Interviewer: The target is a putative Se/S carrier protein-like domain-containing protein from Enterococcus: MVKEWLIVTFETEYDALHFSNLCKQAKLEGRLMPIPRKLSAGCGISWRAEPELESAIQVLIQQHSTDLSCEVVKINL

The starting antibody Fv, numbered sequentially along its heavy chain (HC) and light chain (LC), is: VH: QVQLVQSGAEVKKPGASVKVSCKASGYTLTDSILHWVRQAPGQGLEWMGRINFKRGTTKYAPRLQDRVTMTRDTSTSTVYMELSSLRSEDTAVYYCARSYRSDAMGYWGQGTTVTVSS VL: DVVMTQSPLSLPVTLGQPASISCKSSQSSLEYDGHSLLHWFQQRPGQSPRRLIYKASNRDSGVPDRFSGSGSGTDFTLKISRVEAEDVGVYYCMQEGHKSYTFGQGTRLEIK

A model of the two together, with the target as the first chain:
């Protein structure tokens, strides 16, 4: 059965690592994983989490808008 | 078999501008970051800046930011680097390099020699 | 500003012997789960640079297994287990940061 996930995609690996560190500091659960084949981005690493975290993730991204290049999508995997 | 093919050698006078092109063949540049790196004779590599091909957004090395402009043409898979107010110190080979996924500067163009002399 | 310092700057090596090149960064590389955004490039005489090692220790496709990279934080090393004539050239480390990229000064490898 497919499941909906929150996926964050990145311009660079630096953005992915920086984002993951920020999530760790904010205690937002998720993990880095290979970008799903359904998606295309400059970086081959994405961050995956439960969809319920979307509001918190969008707040975090907005707080760091000058030092992150990323996009948030929800997809079924 | 990604190839980055750069425009030919240029000879310029001080105060002029130069525009070097870098065209991808065999691949699209859609999600790529394109860098420009130069190398003065007998010297090391100097990163000049980069452009996000899809978005057109740029970041330049602080030393060059007031003289360098990078642009792209999505229809021809080509990026351009323009350096203005040329000085003799700008004499160098200019390389383009592509970053994509885990390929940080994994592909390089052949280089373009720019000579600035009176 | 990140400064990348390579040593030695000139490295004469006897054919078939090992070589080791050090790269030290003035600022720690961003790391998570053991990933370091530090890369190694080779420039043979008269050629464009070629990436050899990405993320400190991963060999690029087509790079001989005599090349290896290691290190983390601020200290990184490129090793060649047995130098061959085709290895002559200049070797650069490069650290990837927030939309900025810094090369070391280069290490010229020569056969003595």
């Amino acid at each position: 059965m497919v499941k909906e996930w929150l996926i964050v995609t990145f311009e660079t690996e630096y953005d992915a690592l920086h984002f993951s560190n920020l999530c760790k500091q904010a205690k937002l659960e998720g993990r880095l994983m290979p970008i799903p084949r359904k998606l295309s981005a400059g970086c081959g690493i994405s961050w995956r989490a439960e969809p319920e975290l979307e509001s918190a993730i969008q707040v975090l991204i907005q707080q760091h808008s000058t030092d992150l290049s990323c996009e948030v999508v929800k997809i079924n995997l | 078999q990604v190839q980055l093919v750069q425009s030919g050698a240029e000879v310029k006078k001080p105060g002029a501008s130069v525009k070097v092109s870098c065209k991808a063949s065999g691949y699209t540049l859609t999600d790529s970051i394109l860098h420009w790196v130069r190398q003065a004779p007998g010297q090391g590599l100097e990163w000049m800046g980069r452009i996000n091909f899809k978005r057109g957004t740029t970041k330049y090395a602080p030393r060059l930011q007031d003289r360098v402009t990078m642009t792209r043409d999505t229809s021809t898979s080509t990026v351009y680097m323009e350096l203005s107010s040329l000085r003799s110190e700008d004499t160098a080979v200019y390389y383009c390099a592509r970053s994509y996924r885990s390929d940080a500067m994994g592909y390089w163009g052949q280089g373009t020699t720019v000579t600035v002399s009176s | 500003d990140v400064v990348m310092t390579q040593s030695p700057l000139s490295l004469p090596v006897t054919l078939g012997q090992p070589a080791s090149i050090s790269c030290k960064s003035s600022q720690s590389s961003l790391e998570y789960d053991g990933h370091s955004l530090l890369h190694w490039f080779q420039q043979r005489p008269g050629q464009s640079p070629r990436r050899l090692i990405y993320k400190a220790s991963n060999r690029d496709s087509g790079v001989p297994d005599r090349f290896s990279g290691s290190g983390s934080g601020t200290d990184f090393t490129l090793k060649i287990s047995r130098v061959e004539a085709e290895d002559v050239g200049v070797y650069y480390c490069m650290q990837e940061g927030h939309k900025s990229y810094t090369f070391g000064q280069g290490t010229r490898l020569e056969i003595k």

Designer: The structures are modeled, so every effect on binding is a prediction rather than a measurement.

Interviewer: What happens with HC A104Q, at a CDR-H3 alanine that has no lasting contact with the target?

Designer: It is predicted to strengthen binding greatly, and this variant becomes the baseline. Glutamine hydrogen-bonds to the backbone of target Gly42 and rests against Cys43, probably because its longer, polar side chain spans a gap that alanine cannot. Other contacts shift too, with HC Lys54 gaining a salt bridge to target Glu71.

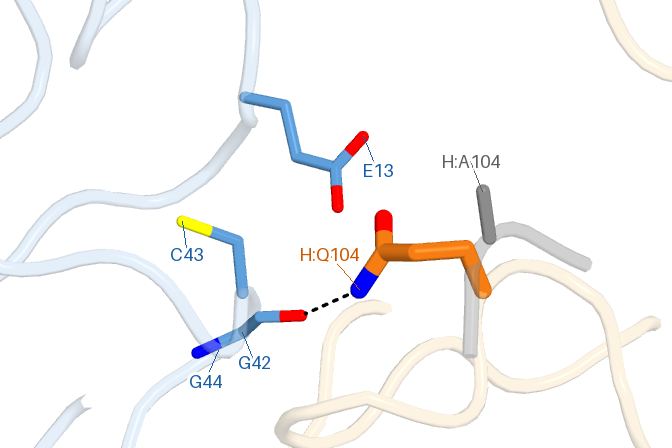
HC A104Q, with the old side chain gray, the new one orange, and target Glu13, Gly42 and Cys43 blue. In every panel, a dashed line is a polar contact in that particular model; the description keeps to bonds found in a majority of the models.

Interviewer: How about HC L34I, N52S and Q104V with LC E96L?

Designer: HC Leu34 makes no contact, while HC Asn52 hydrogen-bonds to target Glu11, HC Gln104 to target Gly42, and LC Glu96 to the backbone of target Glu13 and Tyr14. The variant ranks about level, so the baseline stays. Those bonds disappear, though LC Leu96 still touches Tyr14. HC Arg55 and Thr57 now engage Glu11, which may compensate.

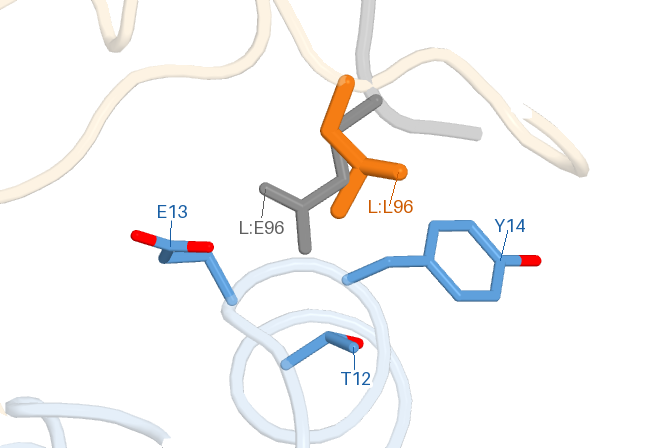
LC E96L beside target Thr12, Glu13 and Tyr14.

Interviewer: And HC Q104I with LC D33Q, H35N and A56S? Of the old residues, only the glutamine reaches the target, at Gly42 and Cys43.

Designer: That is a poorer predicted binder. None of the new residues holds a contact. Isoleucine's side chain cannot hydrogen-bond to Gly42, a plausible cost, although the light-chain swaps may contribute.

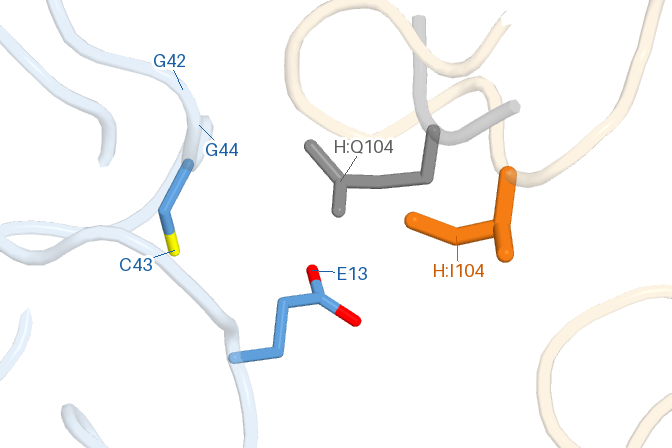
HC Q104I near target Glu13, Gly42 and Cys43.

Interviewer: What about HC R101L with LC K55H?

Designer: HC Arg101, in CDR-H3, bonds to the backbone of target Ile35, Leu39, Ala41 and Gly44. LC Lys55, in CDR-L2, only grazes target Glu13 and Ile45. The pair ranks higher, and both swaps enter the baseline. Leucine lies against Ile35, Ser40 and Ala41 in the target loop and keeps main-chain bonds there, while histidine hydrogen-bonds to Glu13 and sits against it. Either closer fit could explain the gain.

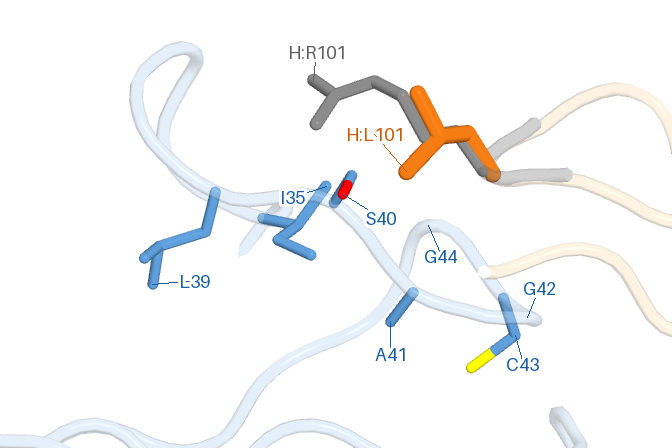
HC R101L with target Ile35 and the loop from Leu39 to Gly44.

Interviewer: HC Asp31 touches target Ser40 and Ala41, and LC Leu37 lies against target Glu13, Tyr14 and Leu17. What do HC D31N and LC L37W do?

Designer: Together they are predicted to weaken binding sharply. Asparagine keeps the loop contacts and adds backbone bonds, whereas tryptophan trades Tyr14 for target Ile45. The large ring may fit poorly against the helix, but losing the aspartate's charge could also matter.

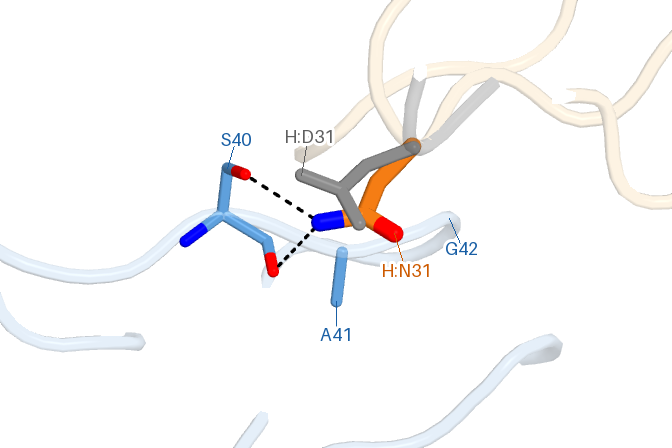
HC D31N beside target Ser40, Ala41 and Gly42.

Interviewer: Suppose HC D31S and L101W come with LC H55K and G97R.

Designer: HC Asp31 and Leu101 hold the target loop around Ser40, LC His55 bonds to target Glu13, and LC Gly97 brushes target Tyr14. The variant ranks far lower. It has no reliable placement on the target, so its contacts are unknown. Crowding by tryptophan and arginine is one possible cause.

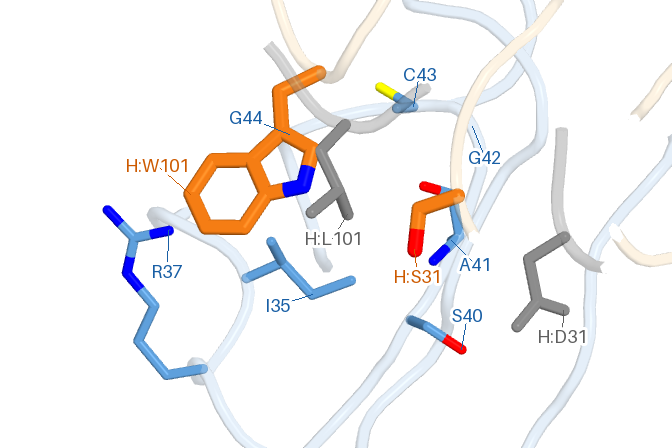
HC L101W and D31S with target Ile35, Arg37 and Ser40 through Gly44.

Interviewer: What of HC Q104V and LC H55K, replacing the hydrogen-bond partners of target Gly42 and Glu13?

Designer: The result is a much poorer predicted binder. Valine loses touch with the target, and HC Leu101 gives up some of its loop contacts, although lysine forms a salt bridge with Glu13. The same valine is tolerated in the earlier combination, so the cost may come from losing histidine, or both partners at once.

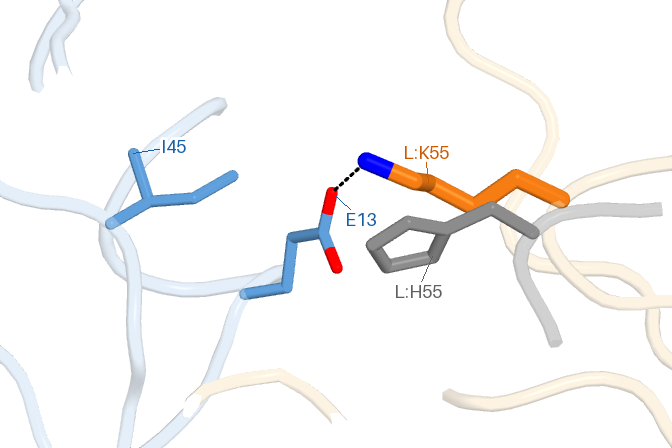
LC H55K near target Glu13 and Ile45.

Interviewer: How does HC L101F fare with LC L30P, H55K and G97S?

Designer: HC Leu101 sits against the target loop. LC Leu30 covers target Tyr14 and Leu17, LC His55 engages target Glu13, and LC Gly97 skims Tyr14. These swaps are predicted to weaken binding greatly, and no dependable pose emerges. Proline might distort CDR-L1, or phenylalanine might crowd the loop, but neither is isolated.

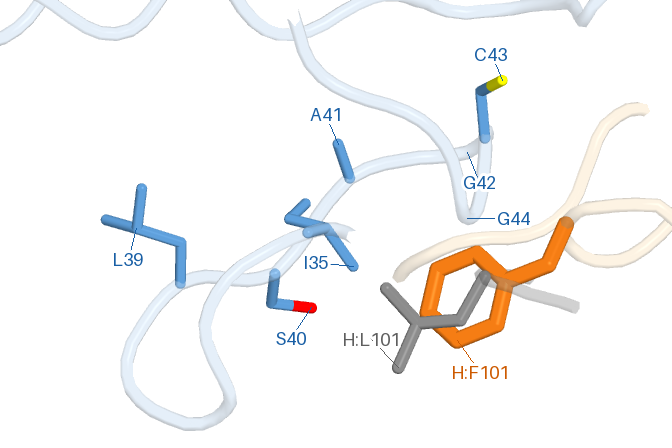
HC L101F with target Ile35 and Leu39 through Gly44.

Interviewer: Take HC L101R and Q104T with LC L30P and H55K. The old heavy-chain pair grips the target loop around Gly42, and the light-chain pair meets target Glu13, Tyr14 and Leu17.

Designer: This ranks far lower than the baseline. Proline still touches Tyr14 and Leu17, and lysine pairs with Glu13. However, threonine loses the Gly42 bond, arginine contacts only target Gly42 and Gly44, and LC Glu96 lets go of Tyr14. The hold on both loop and helix seems to loosen.

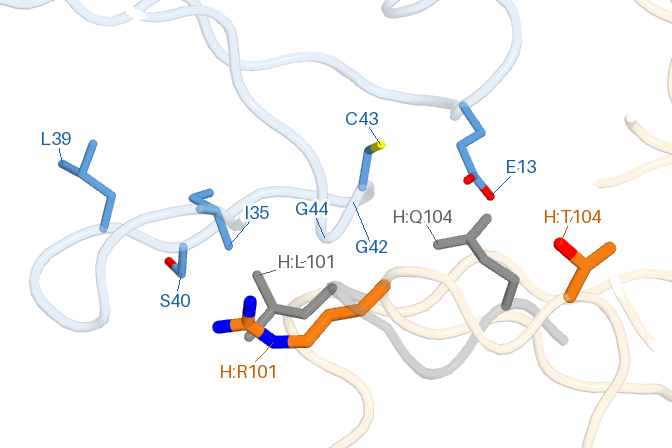
HC L101R and Q104T with target Glu13, Ile35, Gly42 and Gly44.

Interviewer: What about HC D31L, N52H, R55H and K59Q?

Designer: In CDR-H1, Asp31 hydrogen-bonds to target Ser40. In CDR-H2, Asn52 just reaches target Glu11, while Arg55 and Lys59 have no stable partners. This variant is a far poorer predicted binder, with a pose too uncertain to read. Leucine cannot reproduce the aspartate's side-chain hydrogen bond, which may be part of the reason.

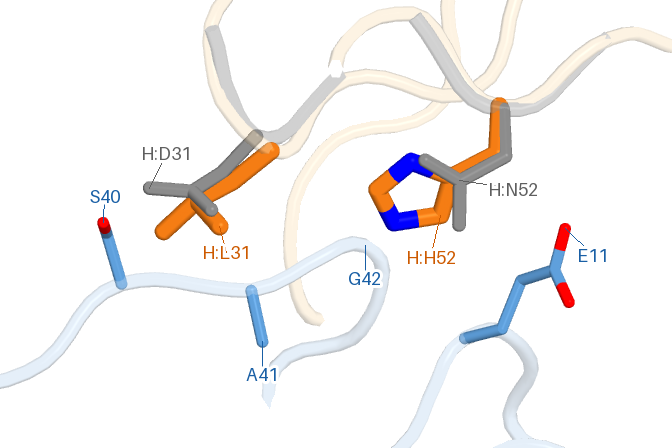
HC D31L and N52H, overlaid on the baseline pose, near target Glu11, Ser40 and Ala41.

Interviewer: LC His98, in CDR-L3, rests against target Tyr14 and Asp67. What does LC H98K do alone?

Designer: Predicted binding is essentially unchanged, and the baseline stays. Lysine keeps both contacts and adds a salt bridge to Asp67. The cost of pulling charged groups out of water may cancel their attraction.

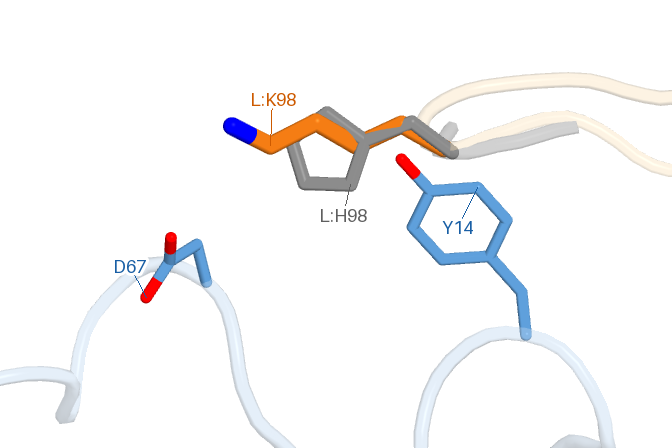
LC H98K beside target Tyr14 and Asp67.

Interviewer: And HC L101R alone, where leucine lies against target Ile35, Ser40 and Ala41?

Designer: It ranks about the same, so leucine remains. Arginine touches Ile35, bonds to the backbone of target Leu39, and preserves the main-chain bonds to target Ala41, Gly42 and Gly44. That shared backbone pairing probably lets either residue serve. It also points to LC K55H as the source of the earlier paired gain.

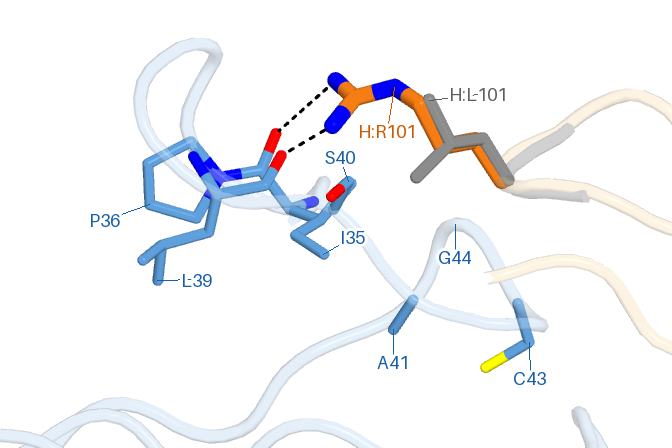
HC L101R with target Ile35, Leu39, Ala41 and Gly44.

Interviewer: What follows from HC Q104N with LC L37N, E96H and H98V?

Designer: HC Gln104 contacts target Glu13, Gly42 and Cys43. All three light-chain residues touch target Tyr14, with LC Glu96 bonding to the helix backbone. The combination is predicted to weaken binding severely, and its placement is unreliable. A shorter reach from CDR-H3 and a disrupted surface around Tyr14 are both plausible causes.

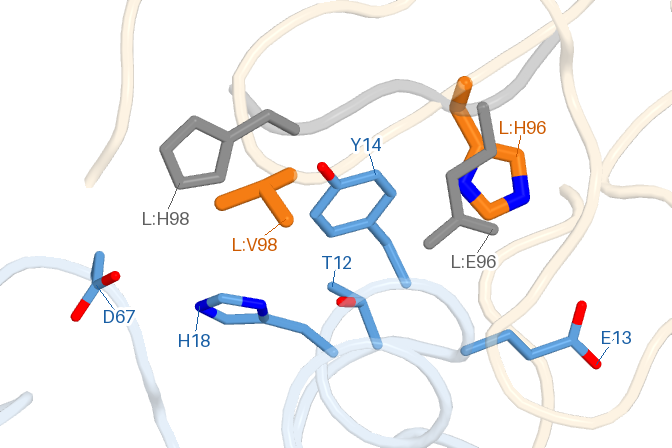
LC E96H and H98V, overlaid on the baseline pose, near target Glu13, Tyr14 and Asp67.

Interviewer: How about HC L101R and M105F with LC D33Q and H98K?

Designer: HC Leu101 holds the target loop and LC His98 meets target Tyr14 and Asp67, while HC Met105 and LC Asp33 make no lasting contact. This is a better predicted binder, and all four swaps join the baseline. Arginine bonds to the backbone of target Ile35 and Leu39, and lysine pairs with Asp67. Yet each is neutral alone, and the new phenylalanine and glutamine stay off the target, so the contacts leave the gain unexplained. An indirect effect on the antibody's loops is possible.

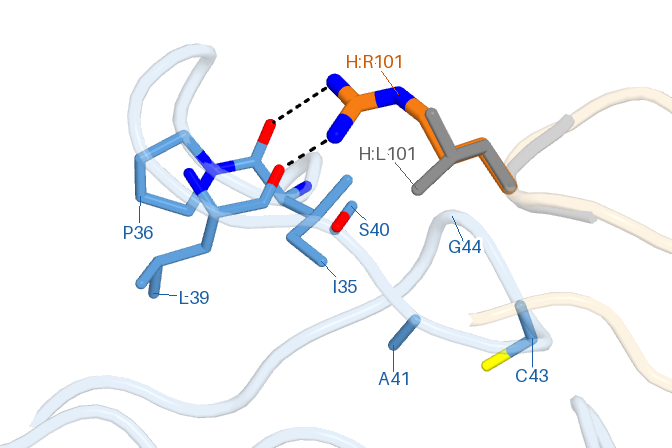
HC L101R near target Ile35, Pro36, Leu39 and Ala41.

Interviewer: HC Tyr100, in CDR-H3, leans on target Ser40. What does HC Y100H change?

Designer: The variant ranks about level, and tyrosine stays. Histidine hydrogen-bonds to Ser40, apparently an even exchange for the larger ring's packing.

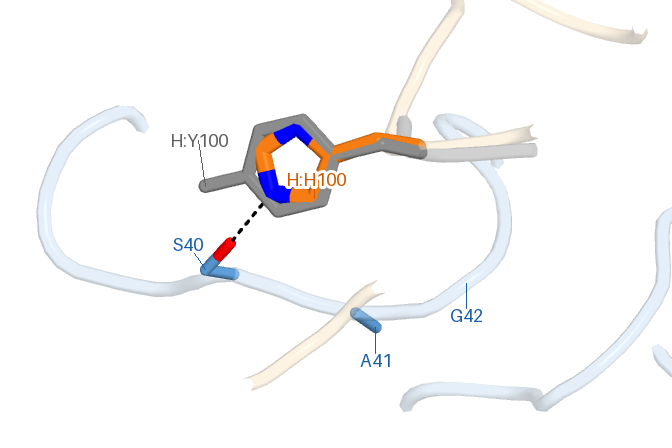
HC Y100H beside target Ser40, Ala41 and Gly42.

Interviewer: And HC K54R and Q104G with LC H55K and K98H?

Designer: HC Lys54 pairs with target Glu71, HC Gln104 with target Gly42, LC His55 with target Glu13, and LC Lys98 with target Asp67. The variant ranks lower. Arginine keeps the Glu71 salt bridge and the new lysine forms one with Glu13, but glycine makes no contact and the Asp67 bridge is gone. HC Asp31 also loses its bond to target Ser40. Removing HC Gln104 and LC His55 is the likeliest cause, though neither is isolated here.

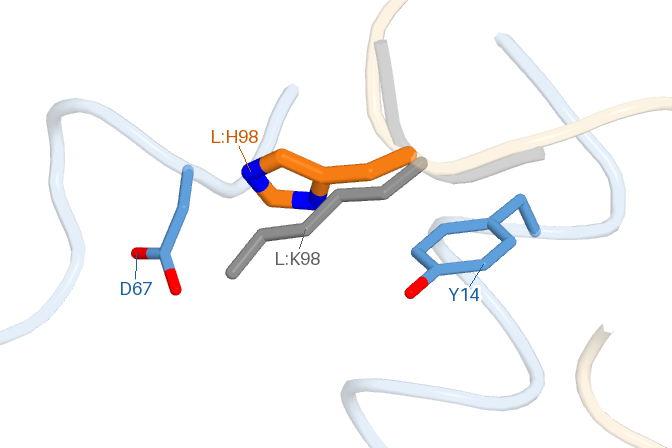
LC K98H beside target Tyr14 and Asp67.

Interviewer: Which design comes out best overall?

Designer: The one carrying HC A104Q and M105F with LC D33Q, K55H and H98K, with HC position 101 back at its original arginine. It ranks far higher than the start and has a confidently modeled interface: VH: QVQLVQSGAEVKKPGASVKVSCKASGYTLTDSILHWVRQAPGQGLEWMGRINFKRGTTKYAPRLQDRVTMTRDTSTSTVYMELSSLRSEDTAVYYCARSYRSDQFGYWGQGTTVTVSS VL: DVVMTQSPLSLPVTLGQPASISCKSSQSSLEYQGHSLLHWFQQRPGQSPRRLIYHASNRDSGVPDRFSGSGSGTDFTLKISRVEAEDVGVYYCMQEGKKSYTFGQGTRLEIK

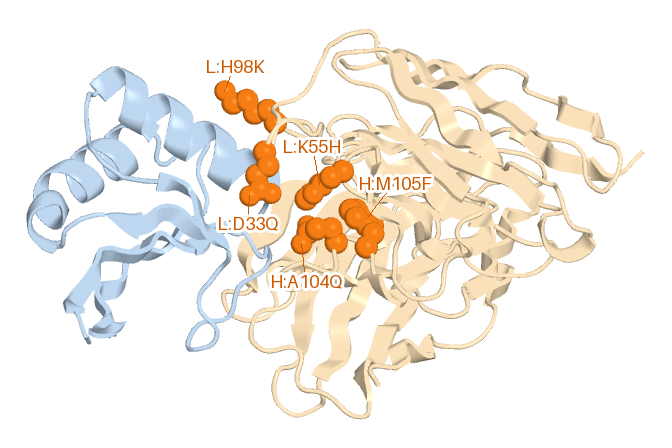
The final complex, with the target pale blue, the binder pale orange, and side chains that differ from the start as orange spheres.

Interviewer: What does this target want from a binder?

Designer: The predictions favor hydrogen bonds to the backbone of its loop from Ile35 to Gly44. That means a long, polar glutamine at HC 104 and arginine or leucine at HC 101, with HC Asp31 and either tyrosine or histidine at HC 100 beside target Ser40.

At the target helix, they favor histidine over lysine at LC 55 against Glu13, leucines at LC 30 and 37 over Tyr14 and Leu17, and LC Glu96 bonding to the backbone. Basic side chains meet the surrounding acids: HC Arg50 at target Glu11, HC Lys54 and Arg55 at target Glu71, and LC Lys98 at target Asp67. An extra salt bridge alone, however, need not improve predicted binding.

The predictions argue against large aromatics at HC 101 or LC 37, proline at LC 30, and replacing HC Asp31 or LC Gly97, though those warnings all come from combined swaps. Giving up HC Gln104 and LC His55 together is consistently predicted to weaken binding.